Our target is the chemotaxis protein CheC, from a Nitrososphaerota archaeon.

Target sequence: MQENVLALDKINDLFNRYVTERTLPAFSKFLDEESTHKINTFTISDWRERNYKMVQSDSEFTSIYLNSKGDLRFGLLFLMDWKSTVAIVQKLISANNFSQELKKSALLETGNILTGSFFNAVSDKTDFTLMPSIPLYSVEPFSLLAEILEMNFAEAEEEAIINEVELIGNDTGLSIKLIIALDHNDAKKLK

Starting binder: GVDDDPDIKTDREVLEEYKEKAEKSEGKLKEMYEMLVEFAQEALDHHIAYFKRKEKEDDDDDN

Folding the sequences together gives this model.
Amino acid sequence: MQENVLALDKINDLFNRYVTERTLPAFSKFLDEESTHKINTFTISDWRERNYKMVQSDSEFTSIYLNSKGDLRFGLLFLMDWKSTVAIVQKLISANNFSQELKKSALLETGNILTGSFFNAVSDKTDFTLMPSIPLYSVEPFSLLAEILEMNFAEAEEEAIINEVELIGNDTGLSIKLIIALDHNDAKKLK
Amino acid sequence: GVDDDPDIKTDREVLEEYKEKAEKSEGKLKEMYEMLVEFAQEALDHHIAYFKRKEKEDDDDDN
Repeated sequence: MQENVLALDKINDLFNRYVTERTLPAFSKFLDEESTHKINTFTISDWRERNYKMVQSDSEFTSIYLNSKGDLRFGLLFLMDWKSTVAIVQKLISANNFSQELKKSALLETGNILTGSFFNAVSDKTDFTLMPSIPLYSVEPFSLLAEILEMNFAEAEEEAIINEVELIGNDTGLSIKLIIALDHNDAKKLK
Repeated sequence: GVDDDPDIKTDREVLEEYKEKAEKSEGKLKEMYEMLVEFAQEALDHHIAYFKRKEKEDDDDDN
């Protein structure tokens, strides 16, 4: 019996629930805008393969990266294109002009809010204790951002599980793509 | 103990910073900082609980 085999569909259902219960409402409240989401689950190598065109592109993304501390090992990579960064910041800051420092700060705090809401949803369902790391801001091609995520899971005996979540504002069409990596053995604990 | 841990001290400082920013802000920005206060408080509480659990585990002497 293969009862301990990790079922990606079950992980997808669990993460969809975490997103629906806490993260999507936090995103909607944060932007004062109704929102939708999409979620797909992969092994980390399959995730890289499905993003082949982005890996080959020199186009840069604004990113925020966090790890978890505590009972489960997560890596969270937030990706935003330029237009989405502007739209998010304009929702938060009512000034016509804002510095790059203010833009960076607003985006980092967006990452902190979405991370906090996600970790709380997991903790609500599992009793696991999770705390975020300090977020790292960067603007890089996707290939480098993907490497950062992969390097944090490179020594694992089995591939990390990726939940790729896209959060989409219904009024603006702005989006944040949240790439949630979870250690394979920790994913089994969520059953 | 807990009060001496540098990571927990950082969590307390982040919480107080967000409270200060929430107090000094208005409108949507204030709402953002109020959400961050809530999450920073929860992160601090979780960190304290985790520290105490690991402190008990580390009291096992493996010399």

Every structure and every binding outcome you'll hear about came out of a computer model; none was measured at the bench.

## p.Tyr18Val

What p.Tyr18Val did, basically, was reduce predicted binding, and by a lot. The running best was still the starting binder. Its Tyr18, on helix 1, hydrogen-bonded to the target's Glu109 and Asn112 and packed against Glu109. With valine there, the model could no longer place the binder with confidence. Valine has no polar group to offer that pair, which probably hurt.

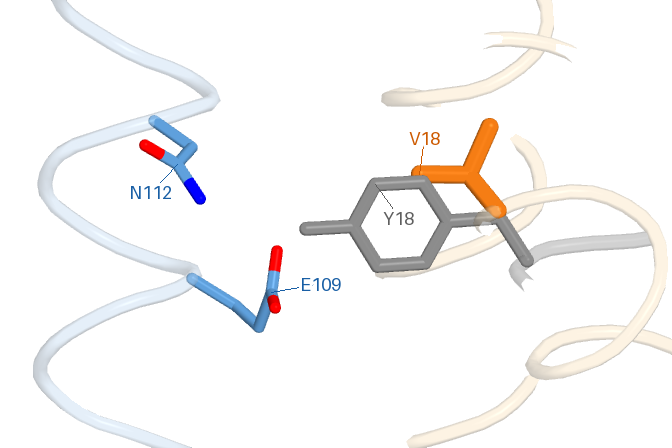
p.Tyr18Val on the binder, old side chain gray and new one orange, with the target's Glu109 and Asn112 in blue. Here and below, any dashes link polar atoms that lie close in one sampled model; a bond that most other predictions lack is treated as absent in the text.

## p.Lys28His

Per the run, p.Lys28His appeared to boost binding, a plain predicted gain, so it became the running best. Lys28, near the start of helix 2, had hydrogen-bonded to the backbone of the target's Lys29 and Phe30 and packed on Phe30 and Leu92. His28 kept the bond to Phe30's backbone and packed on Phe30 and Asp32. Elsewhere, the binder's Lys21 gained a salt bridge with the target's Glu109, while Tyr18 lost its hydrogen bond to that residue. Histidine's aromatic ring may suit Phe30.

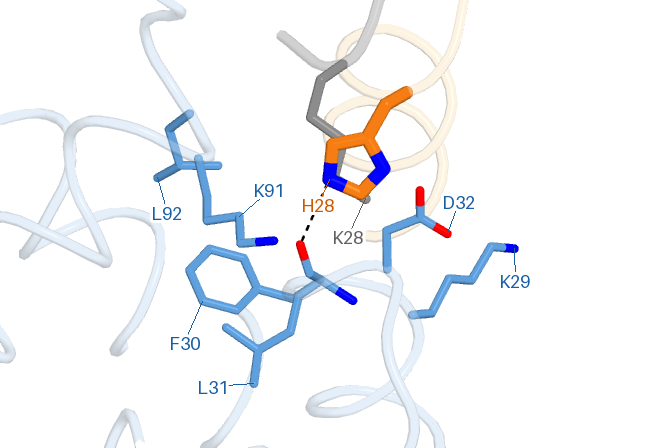
p.Lys28His beside the target's Lys29, Phe30, Leu31, Asp32, Lys91 and Leu92.

## p.Arg53Lys

The annotation on p.Arg53Lys read: probably a worse binder, by a wide predicted margin. The running best stayed put. Arg53, toward the far end of helix 2, had formed a salt bridge with the target's Asp71. With lysine, no trustworthy placement came back. Lysine carries the same positive charge, so charge alone doesn't explain the drop, and the contacts don't tell us what does.

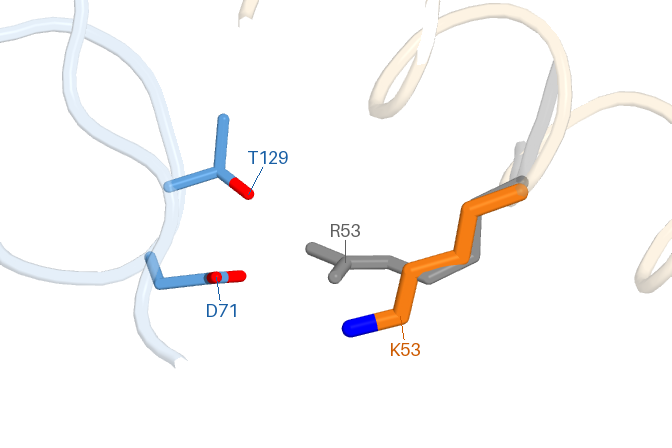
p.Arg53Lys, with the target's Asp71 and Thr129.

## p.Leu29Asn/p.Leu36Phe/p.Phe39Arg

Taken alone, the p.Leu29Asn/p.Leu36Phe/p.Phe39Arg variant was predicted to bind the target far less tightly than the running best, which we kept. All three sit on helix 2. Leu29 only grazed the target's Leu92. Leu36 packed on Glu109, Asn112 and Ile113, and Phe39 on Ile113, Gly116, Ser117 and Asn120. The changed binder had no dependable pose. Putting a charged arginine where Phe39 met Ile113 may have hurt, but the three mutations came together and can't be separated.

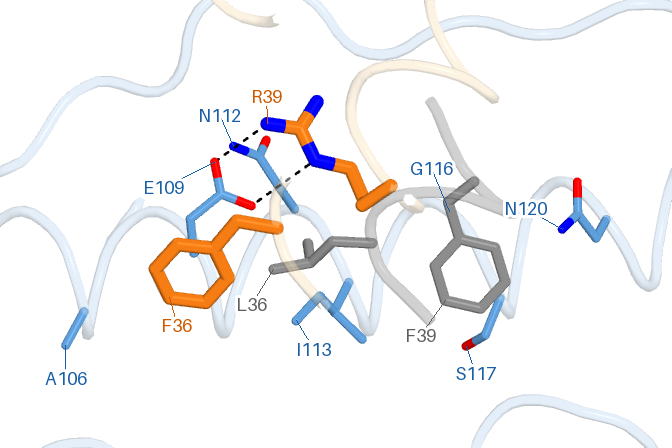
p.Leu36Phe and p.Phe39Arg, with the target's Ala106, Glu109, Asn112, Ile113, Gly116, Ser117 and Asn120.

## p.Phe39Met/p.Glu42Arg/p.Arg53Met

The binder was next changed by p.Phe39Met/p.Glu42Arg/p.Arg53Met. What followed for predicted binding was severe impairment, and the running best held. Phe39 lost its aromatic ring, Glu42 had hydrogen-bonded to the target's Asn120, and Arg53 had paired with Asp71. The model found no reliable arrangement for the new version. Methionine can't form a salt bridge with Asp71, which is one plausible contributor among three.

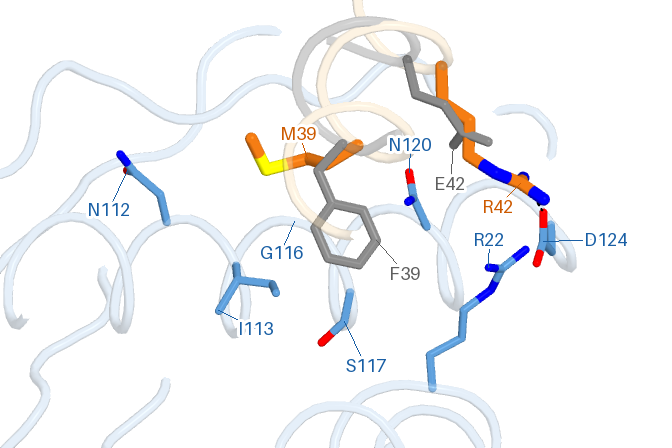
p.Phe39Met and p.Glu42Arg, with the target's Arg22, Asn112, Ile113, Gly116, Ser117, Asn120 and Asp124.

## p.Leu36Met/p.Glu42His/p.Tyr50Phe

What p.Leu36Met/p.Glu42His/p.Tyr50Phe did, basically, was reduce predicted binding sharply. The running best was unchanged. On helix 2, Leu36 had packed on the target's Glu109, Asn112 and Ile113, Glu42 had hydrogen-bonded to Asn120, and Tyr50 had packed on Gly70 and Met131. Afterward, the predicted placement was too uncertain to read. These are fairly modest swaps, and the contacts don't show which one mattered.

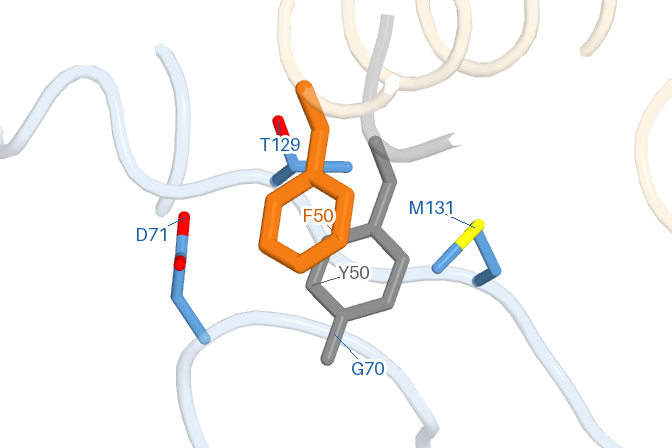
p.Tyr50Phe, with the target's Gly70, Asp71, Thr129 and Met131.

## p.Ala43Asp

Per the run, p.Ala43Asp appeared to compromise binding, a plain predicted loss rather than a collapse. We stayed with the running best. Ala43, midway along helix 2, had made only glancing contact with the target's Met131 and Pro132. Asp43 did pack on Pro132, but over on helix 1, Tyr18 lost its packing on Glu109. A likely reason is that a negative charge gains little beside two nonpolar side chains.

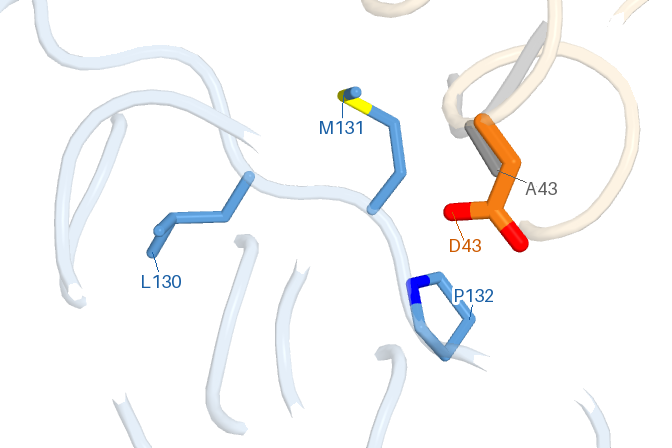
p.Ala43Asp beside the target's Leu130, Met131 and Pro132.

## p.Leu29Asn/p.Glu31Asp/p.Glu38Arg

The annotation on p.Leu29Asn/p.Glu31Asp/p.Glu38Arg: probably a much worse binder, as predicted. The running best carried on. None of these helix 2 residues had done much: Leu29 brushed the target's Leu92, Glu31 brushed Lys29, and Glu38 brushed Arg22 and Asn120. Yet confidence in the pose vanished. Arginine at 38 would bring positive charge near the target's Arg22, a possible cost, though the trio can't be untangled.

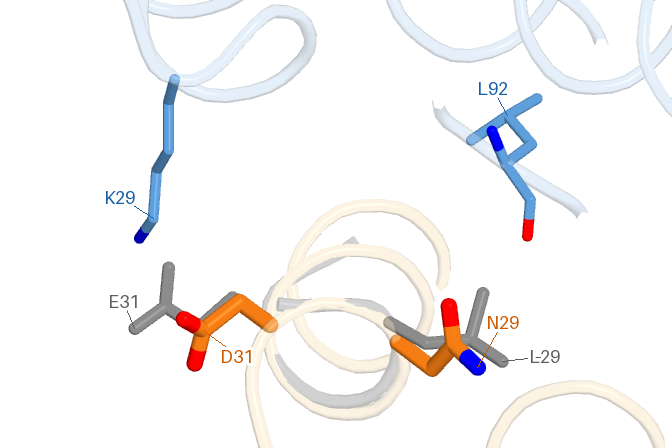
p.Leu29Asn and p.Glu31Asp laid onto the earlier design's pose, with the target's Lys29 and Leu92.

## p.Tyr33Trp/p.His47Ser

Taken alone, the p.Tyr33Trp/p.His47Ser variant was predicted to bind far less tightly than the running best, so nothing was carried forward. Both residues are on helix 2. Tyr33 had packed on the target's Glu109, and His47 on Met131. The model gave no firm position for either replacement. Serine is small and may reach less of Met131, but tryptophan arrived in the same design, so neither can be blamed.

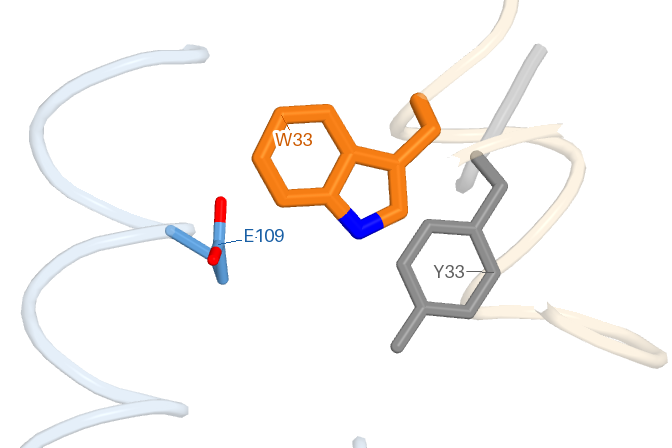
p.Tyr33Trp, with the target's Glu109.

## p.Asp11Leu/p.Phe39Glu/p.Tyr50Val

The binder was changed by p.Asp11Leu/p.Phe39Glu/p.Tyr50Val. What followed was a large predicted enhancement, and this became the running best. The whole pose shifted. Asp11, on helix 1, had no lasting contact; Leu11 packed on the target's Met131, joined there by the binder's Asp7 and Thr10. Glu39 still packed on Ile113, Gly116 and Ser117, and its backbone hydrogen-bonded to Asn120. Val50 swapped Gly70 and Met131 for Asp127 and Thr129. There were losses too: His28 let go of Phe30, and Tyr18 of its packing on Glu109. Leucine meeting Met131, nonpolar on nonpolar, probably helped, but the credit belongs to the set.

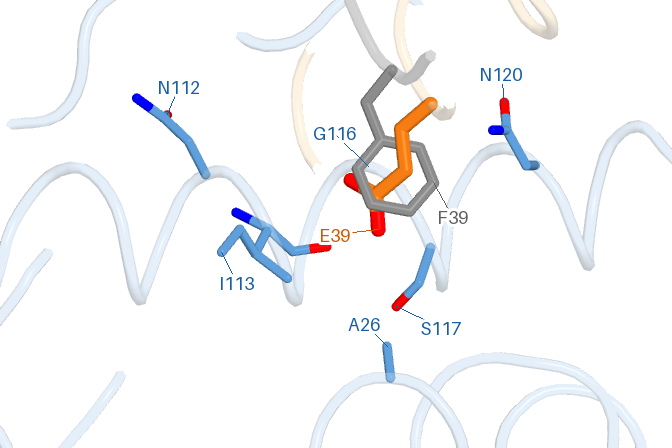
p.Phe39Glu, with the target's Ala26, Asn112, Ile113, Gly116, Ser117 and Asn120.

## p.Glu31Lys/p.Ala43Met

What p.Glu31Lys/p.Ala43Met did, basically, was boost predicted binding, plainly, and it became the running best. In the shifted pose, Glu31 had no steady partner and Ala43 just touched the target's Asn120. Lys31 hydrogen-bonded to the backbone of Lys29 and packed on that residue, while Met43 packed on Met131 and Pro132. Tyr18 also regained its hydrogen bond to, and packing on, Glu109. Methionine's larger nonpolar side chain plausibly suits Met131 and Pro132, though we can't split the gain between the two mutations.

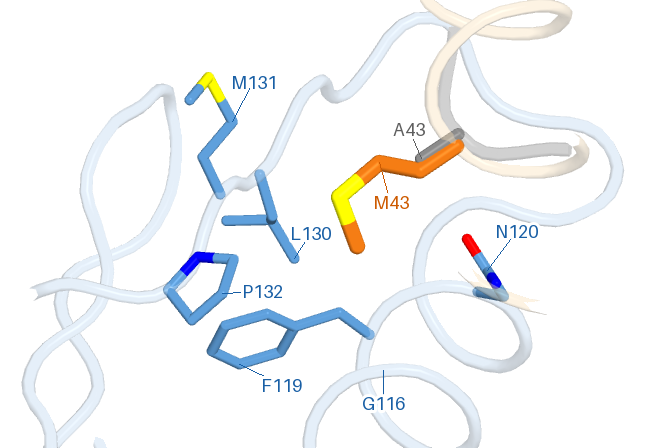
p.Ala43Met, with the target's Gly116, Phe119, Asn120, Leu130, Met131 and Pro132.

## p.Tyr18His/p.His28Asp/p.Met32Val

Per the run, p.Tyr18His/p.His28Asp/p.Met32Val appeared to compromise binding, with a large predicted drop. The running best remained. Tyr18 had held the target's Glu109, His28 had packed on Lys91 and Leu92, and Met32 on Leu92, Glu109 and Ile113. No believable pose survived. Valine is smaller than methionine and may cover less of that nonpolar surface, but all three contacts changed at once.

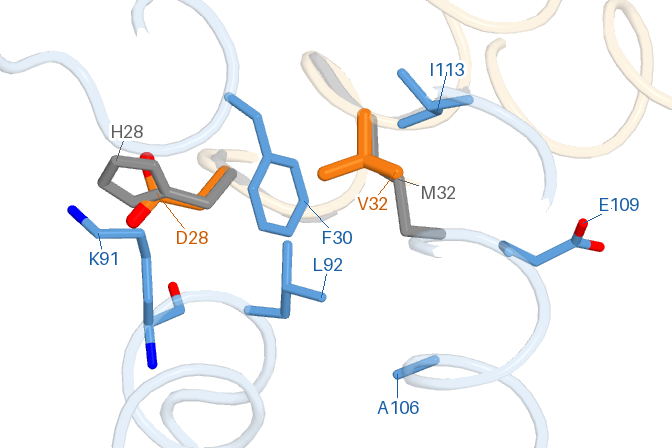
p.His28Asp and p.Met32Val laid onto the earlier design's pose, with the target's Phe30, Lys91, Leu92, Ala106, Glu109 and Ile113.

## p.Glu16Ala/p.His28Lys/p.Glu39Asn

The annotation on p.Glu16Ala/p.His28Lys/p.Glu39Asn: probably a neutral change, by prediction. The running best was kept. Position 16, on helix 1, had no steady contact before or after. Lys28 gained a salt bridge with the target's Asp32 and still packed on Lys91 and Leu92. Asn39 hydrogen-bonded to Ser117 and to Ile113's backbone, and kept its own backbone bond to Asn120. Meanwhile the binder's Glu42 and Arg53 lost packing on Asn120 and Asp127. Gains and losses may simply have offset each other.

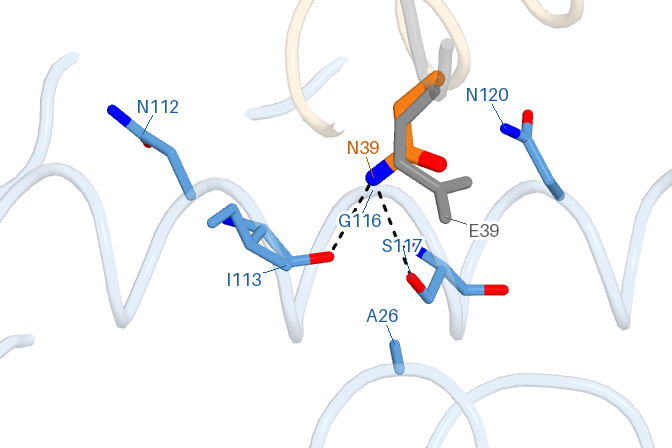
p.Glu39Asn, with the target's Ala26, Asn112, Ile113, Gly116, Ser117 and Asn120.

## p.Glu42Lys

Taken alone, the p.Glu42Lys variant was predicted to bind about as tightly as the running best, which stayed in place. Glu42 had a salt bridge with the target's Arg22, packed on Arg22 and Asn120, and sat near the like-charged Asp124. Lys42 still packed on Arg22, but now as a like charge. Losing an attraction while also escaping a repulsion may explain the even result.

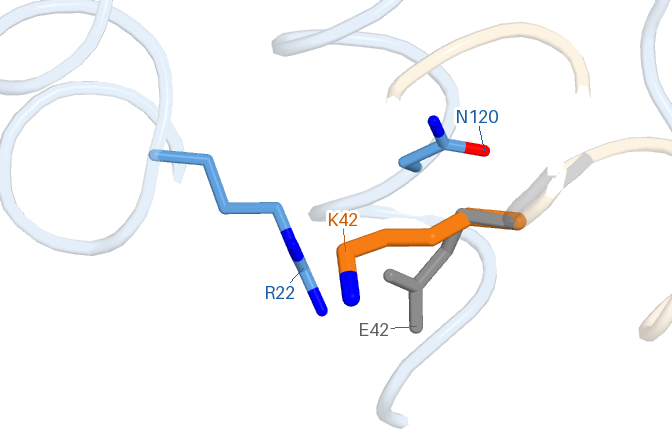
p.Glu42Lys, with the target's Arg22 and Asn120.

## p.Tyr18Met/p.His46Arg/p.Arg53Thr

The binder was changed by p.Tyr18Met/p.His46Arg/p.Arg53Thr. What followed was a plain predicted impairment, and the running best stood. Met18 scarcely met the target's Glu109. Arg46 gained salt bridges with Asp124 and Asp127 but came near the like-charged Arg22. Thr53 lost Arg53's salt bridge with Asp127 and had no lasting contact. Two polar partnerships disappeared, which may have outweighed the new ones, though the mutations weren't tested separately.

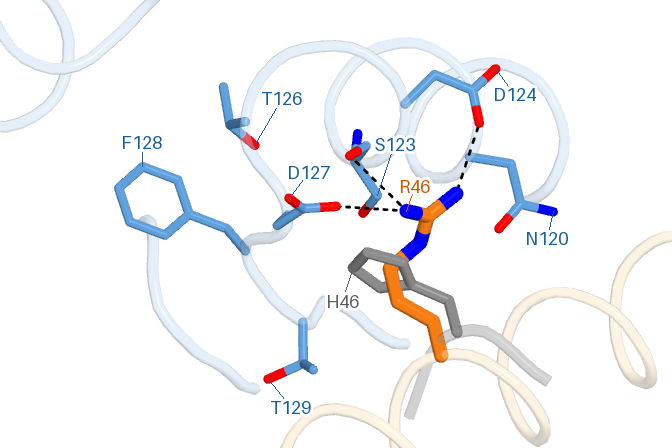
p.His46Arg, with the target's Asn120, Ser123, Asp124, Thr126, Asp127, Phe128 and Thr129.

## The overall best

The best predicted binder was the p.Glu31Lys/p.Ala43Met design, which also carried p.Lys28His and p.Asp11Leu/p.Phe39Glu/p.Tyr50Val. It was predicted to be far better than the start.

Final binder: GVDDDPDIKTLREVLEEYKEKAEKSEGHLKKMYEMLVEEAQEMLDHHIAVFKRKEKEDDDDDN

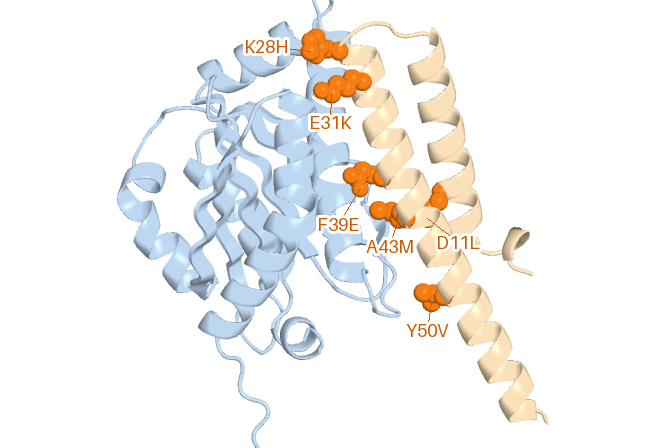
The whole final complex, target pale blue and binder pale orange, with side chains that differ from the start as orange spheres.

## What this target wants

The predictions favor a tyrosine at binder position 18, facing the target's Glu109: valine alone failed badly, and histidine and methionine came in losing sets. Along helix 2, they favor keeping the nonpolar Met32 and Leu36 against Leu92, Glu109, Asn112 and Ile113, though their replacements were only tried in company.

Around Met131 and Pro132, nonpolar side chains look best: leucine at 11 and methionine at 43, both from winning sets. Avoid aspartate at 43, which lost by itself. At 53, keep arginine near the target's acids; even lysine failed, albeit in the earlier pose.

Some positions are looser. Position 39 accepted glutamate or asparagine near Ser117 and Asn120, while arginine and methionine sat in failed sets. Position 28 favored histidine at first, yet lysine later fit a neutral set. Position 42 took glutamate or lysine equally well in the final pose. Lysine at 31, reaching Lys29's backbone, looks promising but unproven on its own.